Substitutions in a nanobody against a stress-response A/B barrel protein

The target is a stress-response A/B barrel domain-containing protein from Bacillota, possibly just one domain of it: MKHIVLIKLKERTEENQSAVAGILKKMNVLTIPYVHSFYVGEDFLNSDRSYDVLLEVDLDKNDLEKYASNPFHLMIKKEFAPYMDHSVTIDVD

The starting binder is a 113-residue nanobody: DVQLVESGGGLVQPGGSLRLSCAASESLSGINVVAWYRQGPGEQRELVAVIARGGIQMYADSVKGRFTISRDNAKNMVYLLMSNLRPEDTAVYYCNRDEDGPWGQGTQVTVSS

Predicted structure:
């Protein structure tokens, strides 16, 4: 399944996008090995409907709760929280 | 089942240092993440520091620059080096892993003059 997160920043700047993307990129198959892949993207369009940073997580449905409660993942969320205004998610097969 | 046992707590003066130990009953090489948590009086258990198998470490903002987590796979040990301790660091400290496992007894750290 794919767990997809769109992050809206308090202040949209290239520095803040890069900082949040860098934090998210500490999550990988070496740090959370039951995740199949991580993808991190920085929005380039910056339209009225744009979000600012994309996280895509590819994992088994059975690992979703383990991912959600993983201490490394939780620390990542704490680290980028000061930059974040809000986020939205979608979970798809 | 991997058991993690905390030790090294004690009474320390403000500004002091203390090293906590987390001993694993089995090889750490099979454990992806080890984390230190703490619970102050009447508070929820909070995440303090994490270390991943590859050595990548992260810290809560409240302890950044003062605490250092480290991992010795050869000794099956995880450490939390606490420096410049403050009264607000007073808590029971726990280590646990990234998968389901029982909480240990913890180790009490008291920072008081």
């Amino acid at each position: 399944m794919k767990h997809i997160v769109l992050i809206k920043l308090k202040e949209r700047t290239e520095e803040n996008q890069s900082a949040v993307a860098g934090i998210l990129k500490k999550m990988n198959v070496l740090t959370i090995p039951y995740v199949h892949s991580f993808y991190v993207g920085e929005d380039f369009l910056n339209s009225d409907r744009s979000y600012d940073v994309l996280l895509e997580v590819d994992l088994d449905k059975n690992d979703l709760e383990k991912y959600a409660s993983n201490p490394f993942h939780l620390m990542i969320k704490k680290e980028f929280a000061p930059y974040m205004d809000h986020s939205v998610t979608i979970d798809v097969d | 089942d991997v058991q993690l046992v905390e030790s090294g707590g004690g009474l320390v003066q403000p500004g002091g240092s203390l090293r906590l130990s987390c001993a694993a009953s089995e090889s750490l090489s099979g454990i992806n993440v080890v984390a230190w948590y703490r619970q102050g009086p009447g508070e929820q258990r909070e995440l303090v520091a994490v270390i991943a198998r590859g050595g990548i470490q992260m810290y809560a903002d409240s302890v950044k620059g003062r605490f250092t987590i480290s991992r010795d796979n050869a000794k099956n040990m995880v450490y939390l080096l606490m420096s410049n301790l403050r009264p607000e660091d007073t808590a029971v400290y726990y280590c646990n892993r990234d998968e389901d496992g029982p909480w240990g007894q913890g180790t009490q750290v008291t920072v008081s003059s």

Numbering is sequential along each chain, not by an antibody scheme. The site is a largely hydrophobic helical face of the target, including Pro71, Phe72, Met75 and Ile76, beside a loop carrying Thr31 and Pro33. The nanobody covers it with CDR1, CDR2 and framework Leu47. All structures and outcomes here come from computational prediction of the interface, not from measurement.

The first candidate is Met58Trp. Met58, in CDR2, lies against the target's Lys26, Phe72, Met75, Ile76 and Glu79. Compared with the starting design, the variant is predicted to bind worse. No reliable complex emerges, perhaps because a rigid indole cannot settle where a flexible chain does.

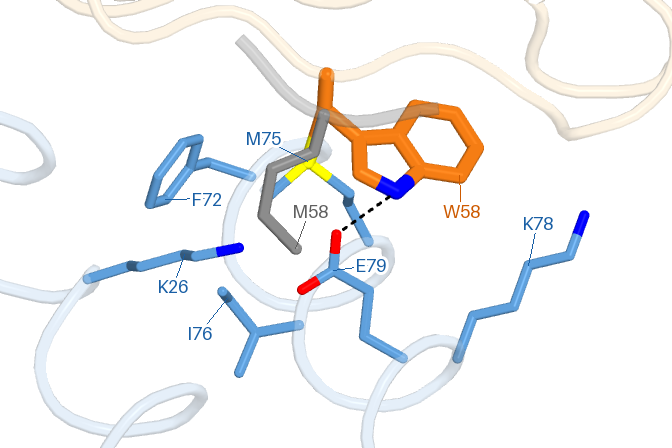
Met58Trp near target Phe72, Met75 and Ile76, with the old side chain gray, the new one orange and target residues blue. Here and below, any dashes link polar atoms that lie close in one sampled model; the text goes by what most predictions agree on, which may be fewer bonds.

Asp98Ser changes a CDR3 residue that only grazes the target's Lys66, Asn70 and Pro71. With it, the nanobody becomes a far tighter binder in the model, and this is now the current lead. Ser98 hydrogen-bonds to target Ser69, binder Glu99 gains packing and a backbone-to-backbone hydrogen bond with that same serine, and binder Val33 reaches target Pro71. A small neutral hydroxyl probably lets CDR3 sit closer than a carboxylate allows.

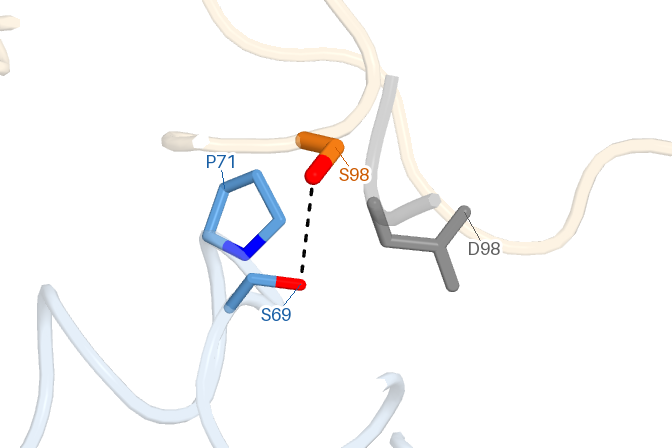
Asp98Ser by target Ser69 and Pro71, with the old binder superposed on the new pose.

Glu99Asp shortens the neighboring residue, which has that backbone bond and rests on target Ser69 and Leu74. The computed result is a gain in affinity, and the substitution is kept. The contacts are unchanged and do not explain it, though a shorter side chain may cost less to order.

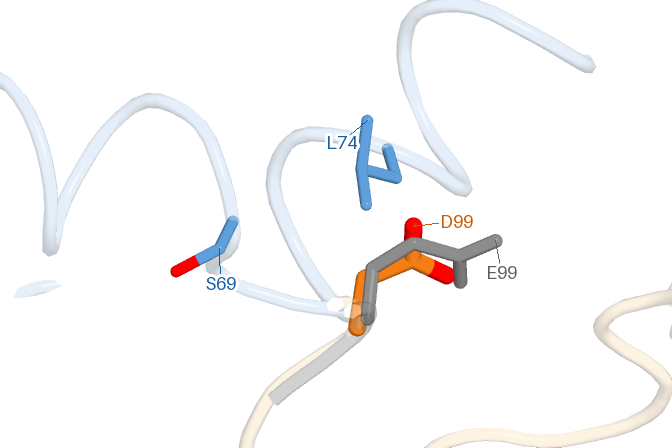
Glu99Asp beside target Ser69 and Leu74.

Ser98Asp puts the carboxylate back in place of the hydroxyl bonded to target Ser69. It is a large predicted loss for binding. The model finds no convincing arrangement, which supports the importance of serine here even with Asp99 alongside.

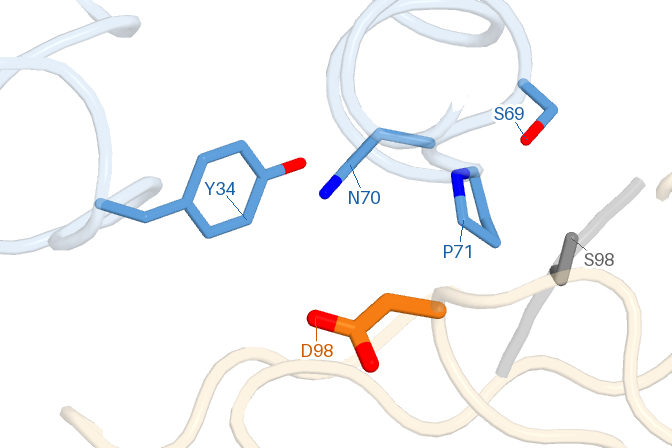
Ser98Asp near target Tyr34, Ser69, Asn70 and Pro71.

Ser98Phe replaces the same Ser69 partner with an aromatic ring. Against the current lead, its modelled binding is far worse, with no dependable pose. Phenylalanine cannot make the side-chain hydrogen bond and is probably too bulky.

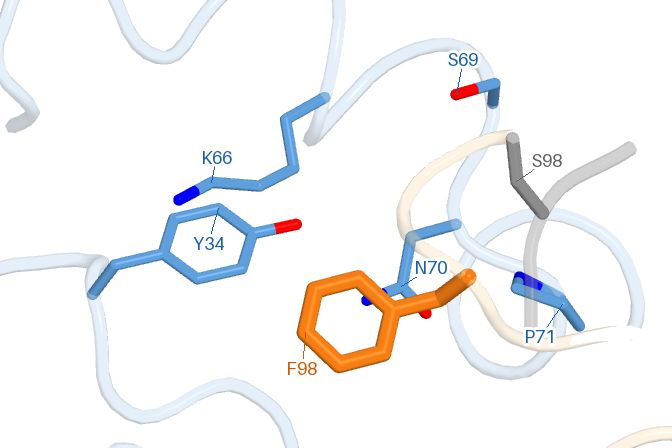
Ser98Phe superposed on the earlier design's pose, near target Tyr34, Ser69 and Pro71.

Asn96Arg alters a residue at the base of CDR3 with no consistent target contact. Once it is introduced, the nanobody is expected to bind much more weakly, and its placement becomes uncertain. No lost contact accounts for this; arginine may disturb the loop's own conformation.

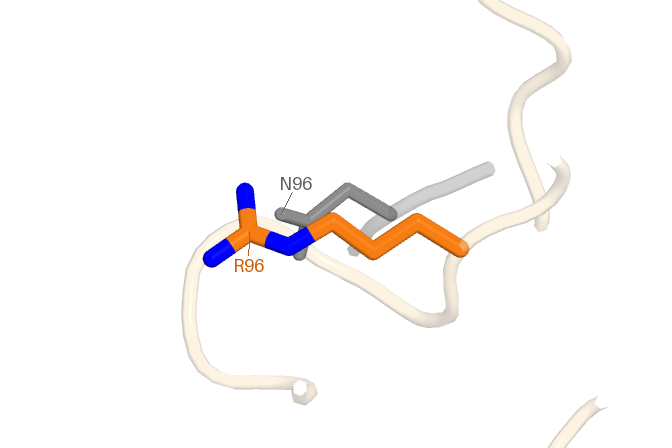
Asn96Arg, with no target residue close enough to draw.

Ala52Tyr enlarges a CDR2 residue that sits on the target's Thr31 and Phe72. The prediction is a large loss in affinity. There is no trustworthy complex, and I suspect the ring is too big for the space between the target's loop and helix.

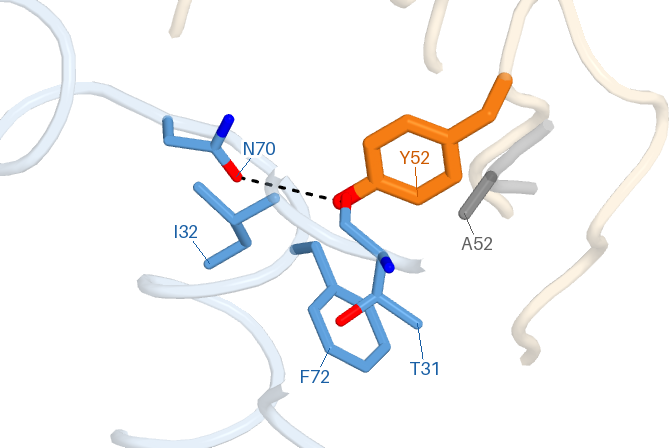
Ala52Tyr near target Thr31, Ile32, Asn70 and Phe72.

Ala52Leu/Ile56Thr changes two CDR2 residues that both touch target Thr31 and Phe72. The pair is roughly binding-neutral in the calculation and is not carried forward. Leu52 keeps both contacts, while Thr56 only brushes Phe72. Binder Asn32 gains a hydrogen bond to the target's Thr31 backbone and binder Leu47 reaches target Lys78, but binder Met58 leaves target Lys26. Gains and losses may cancel; leucine at least fits at 52 in this pairing.

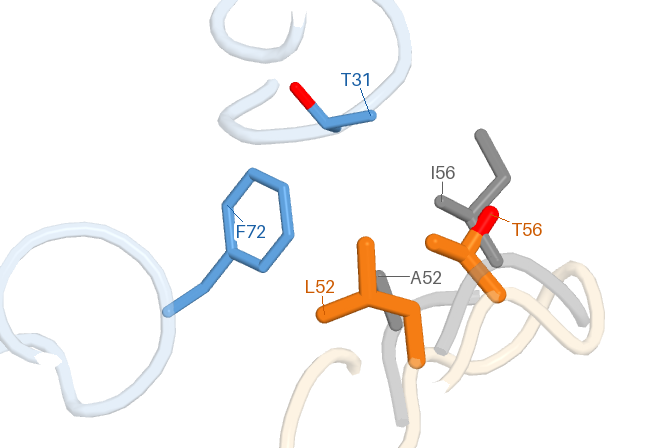
Ala52Leu/Ile56Thr beside target Thr31 and Phe72.

Val33Ile adds one carbon to the CDR1 residue resting on target Pro71. The variant is predicted to bind far worse than the current lead. It cannot be placed with confidence, and such a response to so small a change suggests a very close fit.

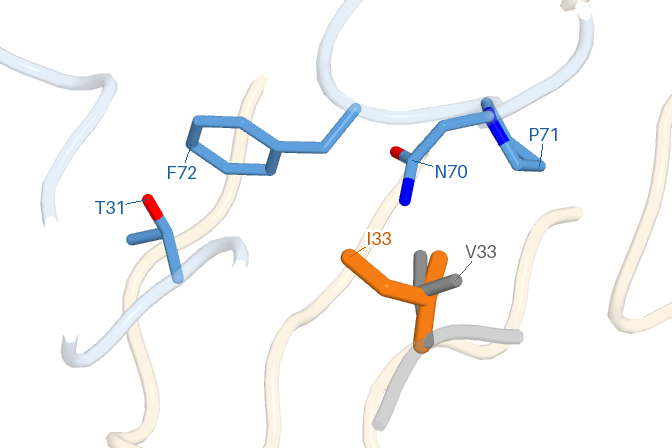
Val33Ile near target Thr31, Asn70, Pro71 and Phe72.

Val33Tyr/Asp100Ser changes that Pro71 contact together with a CDR3 aspartate that touches target Ser69 and lies near the like-charged target Glu65. With both in place, the modelled binder is much weaker and has no well-defined pose. Crowding at 33 would agree with the isoleucine result, but the two effects cannot be separated.

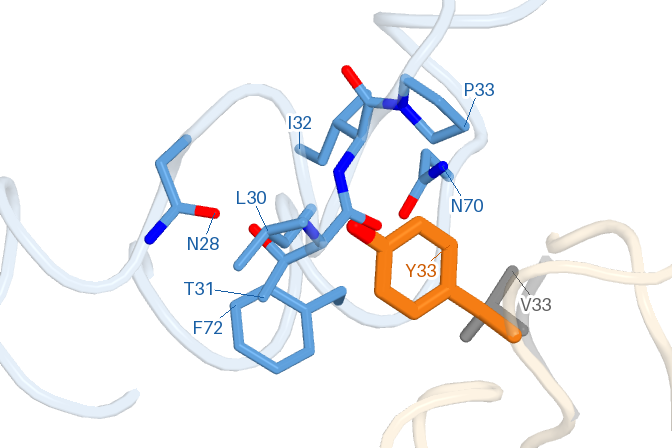
Val33Tyr superposed on the earlier design's pose, near target Thr31, Pro33 and Phe72.

Arg53Ser/Met58Leu pairs two CDR2 changes: Arg53 has no stable contact, while Met58 spans the target's helical face and reaches Lys26 and Glu79. The model gives a gain in affinity, and both enter the current lead. Ser53 lightly touches target Leu30, Thr31 and Pro33. Leu58 keeps Phe72, Met75 and Ile76 and gives up the two charged residues. Compact hydrophobic packing may help, as may shedding the arginine, but neither is tested alone.

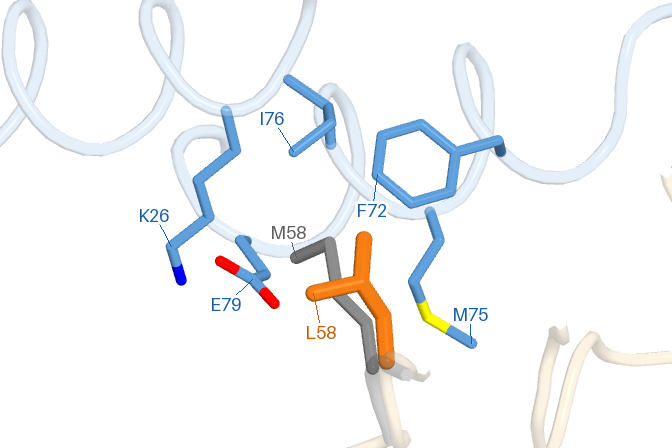
Met58Leu near target Lys26, Phe72, Met75, Ile76 and Glu79.

Ser98Tyr trades the serine bonded to target Ser69 for a phenol. This is a large computed loss for binding, with no credible complex. A hydroxyl is apparently not enough when it sits at the far end of a ring.

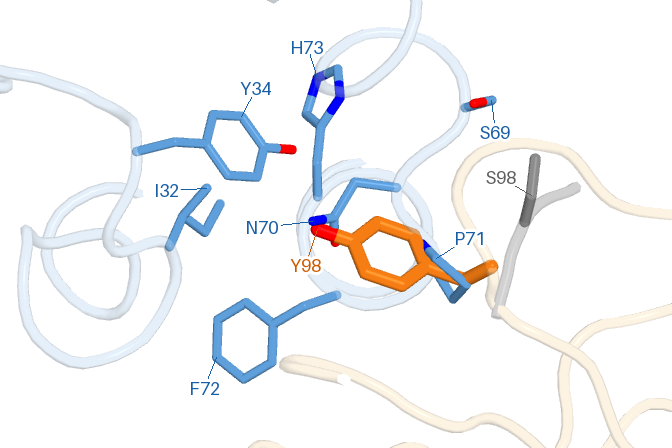
Ser98Tyr superposed on the earlier design's pose, near target Tyr34, Ser69 and Pro71.

Gly54Ser adds a side chain at a CDR2 position with no persistent target contact. Its predicted binding is better, and it becomes the current lead. Ser54 packs against target Leu30 and hydrogen-bonds to its backbone, and binder Ile56 now touches Leu30 too. The hydroxyl likely anchors CDR2 to an available backbone group in the target's loop.

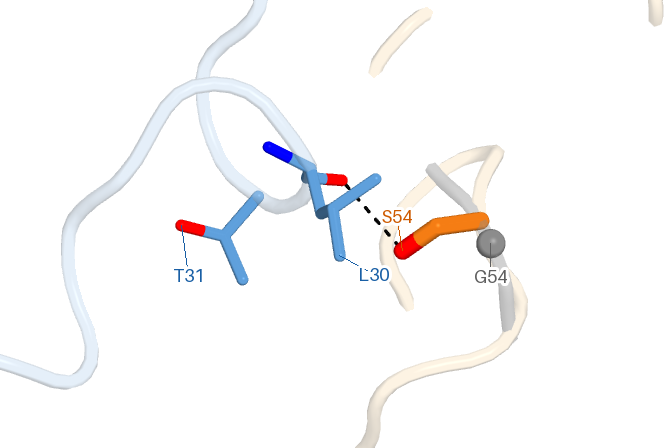
Gly54Ser beside target Leu30 and Thr31.

Asp99Thr puts a branched side chain on the residue that bonds to the target's Ser69 backbone and packs on Ser69 and Leu74. The nanobody becomes a weaker binder in the prediction. The backbone bond and the Leu74 contact survive, but binder residues 99 and 100 both lose their packing on Ser69. Branching near the backbone may shift the loop.

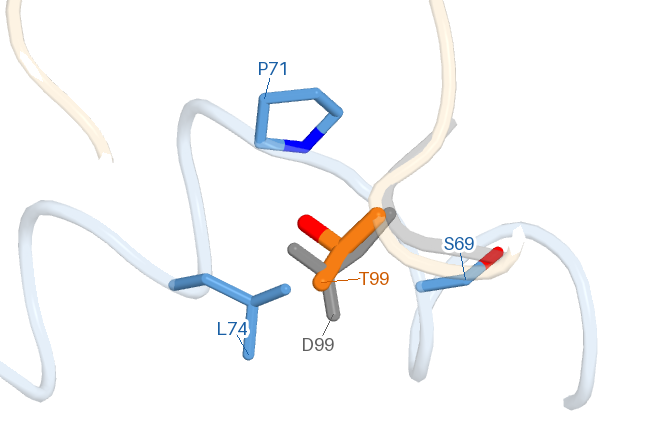
Asp99Thr near target Ser69, Pro71 and Leu74.

Asp99Gly removes the side chain that lies on target Ser69 and Leu74. The calculation shows a large loss in affinity and no reliable pose. Glycine could in principle keep the backbone bond, so lost packing or a looser CDR3 is the likelier cause.

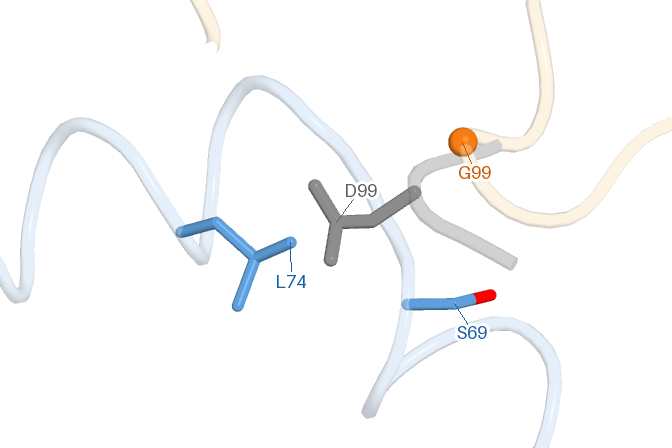
Asp99Gly beside target Ser69 and Leu74.

Val50Pro changes a central CDR2 residue that contacts the target's Pro71, Phe72 and Met75. It is a large modelled loss for binding. Pro50 keeps the first two but loses Met75, and although binder Val33 gains target Phe72, binder Asp99 and Asp100 stop packing on target Ser69. Proline lacks a backbone NH and may distort the strand, shifting the whole interface.

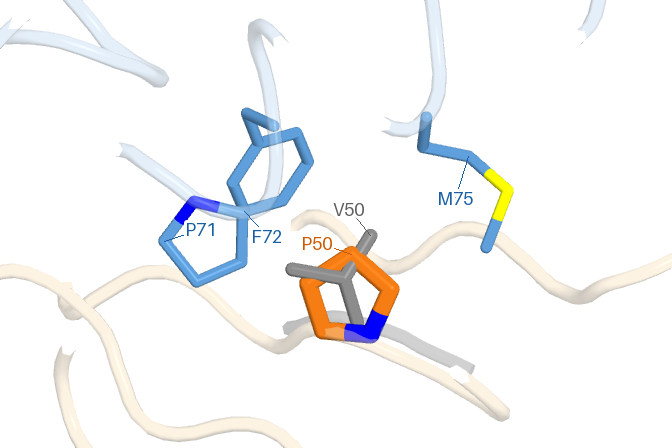
Val50Pro against target Pro71, Phe72 and Met75.

Val50Leu lengthens the same side chain over target Pro71, Phe72 and Met75. Set against the current lead, it is expected to bind far worse, and no confident complex forms. Leucine is just as hydrophobic in character, so valine's size and shape seem to be what matter.

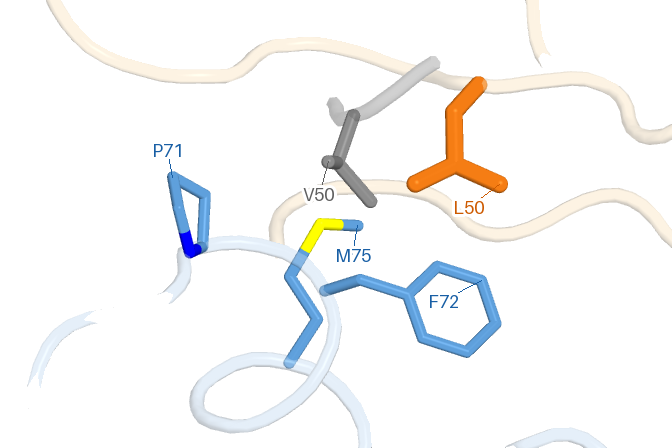
Val50Leu against target Pro71, Phe72 and Met75.

The best design overall carries Arg53Ser/Gly54Ser/Met58Leu/Asp98Ser/Glu99Asp, has a confidently modelled interface and is predicted to bind far better than the start: DVQLVESGGGLVQPGGSLRLSCAASESLSGINVVAWYRQGPGEQRELVAVIASSGIQLYADSVKGRFTISRDNAKNMVYLLMSNLRPEDTAVYYCNRSDDGPWGQGTQVTVSS

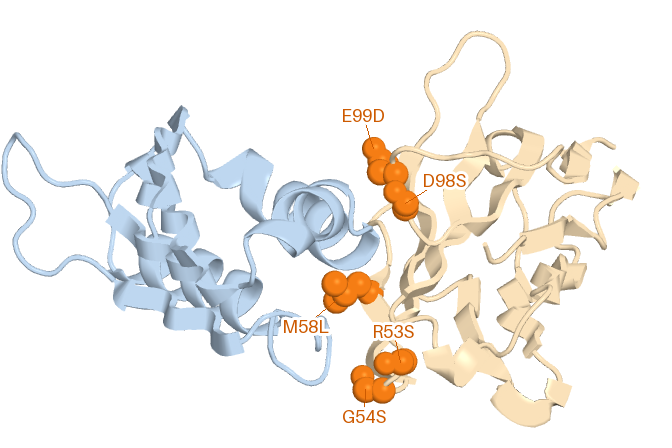
The final complex, with the target pale blue, the binder pale orange and side chains that differ from the start as orange spheres.

The predictions favor a closely fitted aliphatic core over the target's Pro71, Phe72 and Met75: valine at binder positions 33 and 50, alanine at 52, isoleucine at 56 and leucine at 58, the last tested only together with Ser53. The framework supports this core, with Tyr37 on target Pro71, Leu47 on target Leu74 and Met75, and Glu46 in a salt bridge to target Lys78.

At the edges, they favor short polar side chains. Binder Ser54 bonds to the target's Leu30 backbone, while Ser98 and the Asp99 backbone hold target Ser69, with aspartate preferred at 99 over glutamate, threonine and glycine. They disfavor aromatic rings at 52, 58 and 98, aspartate at 98, arginine at 96, proline at 50, and even one extra carbon at 33 or 50.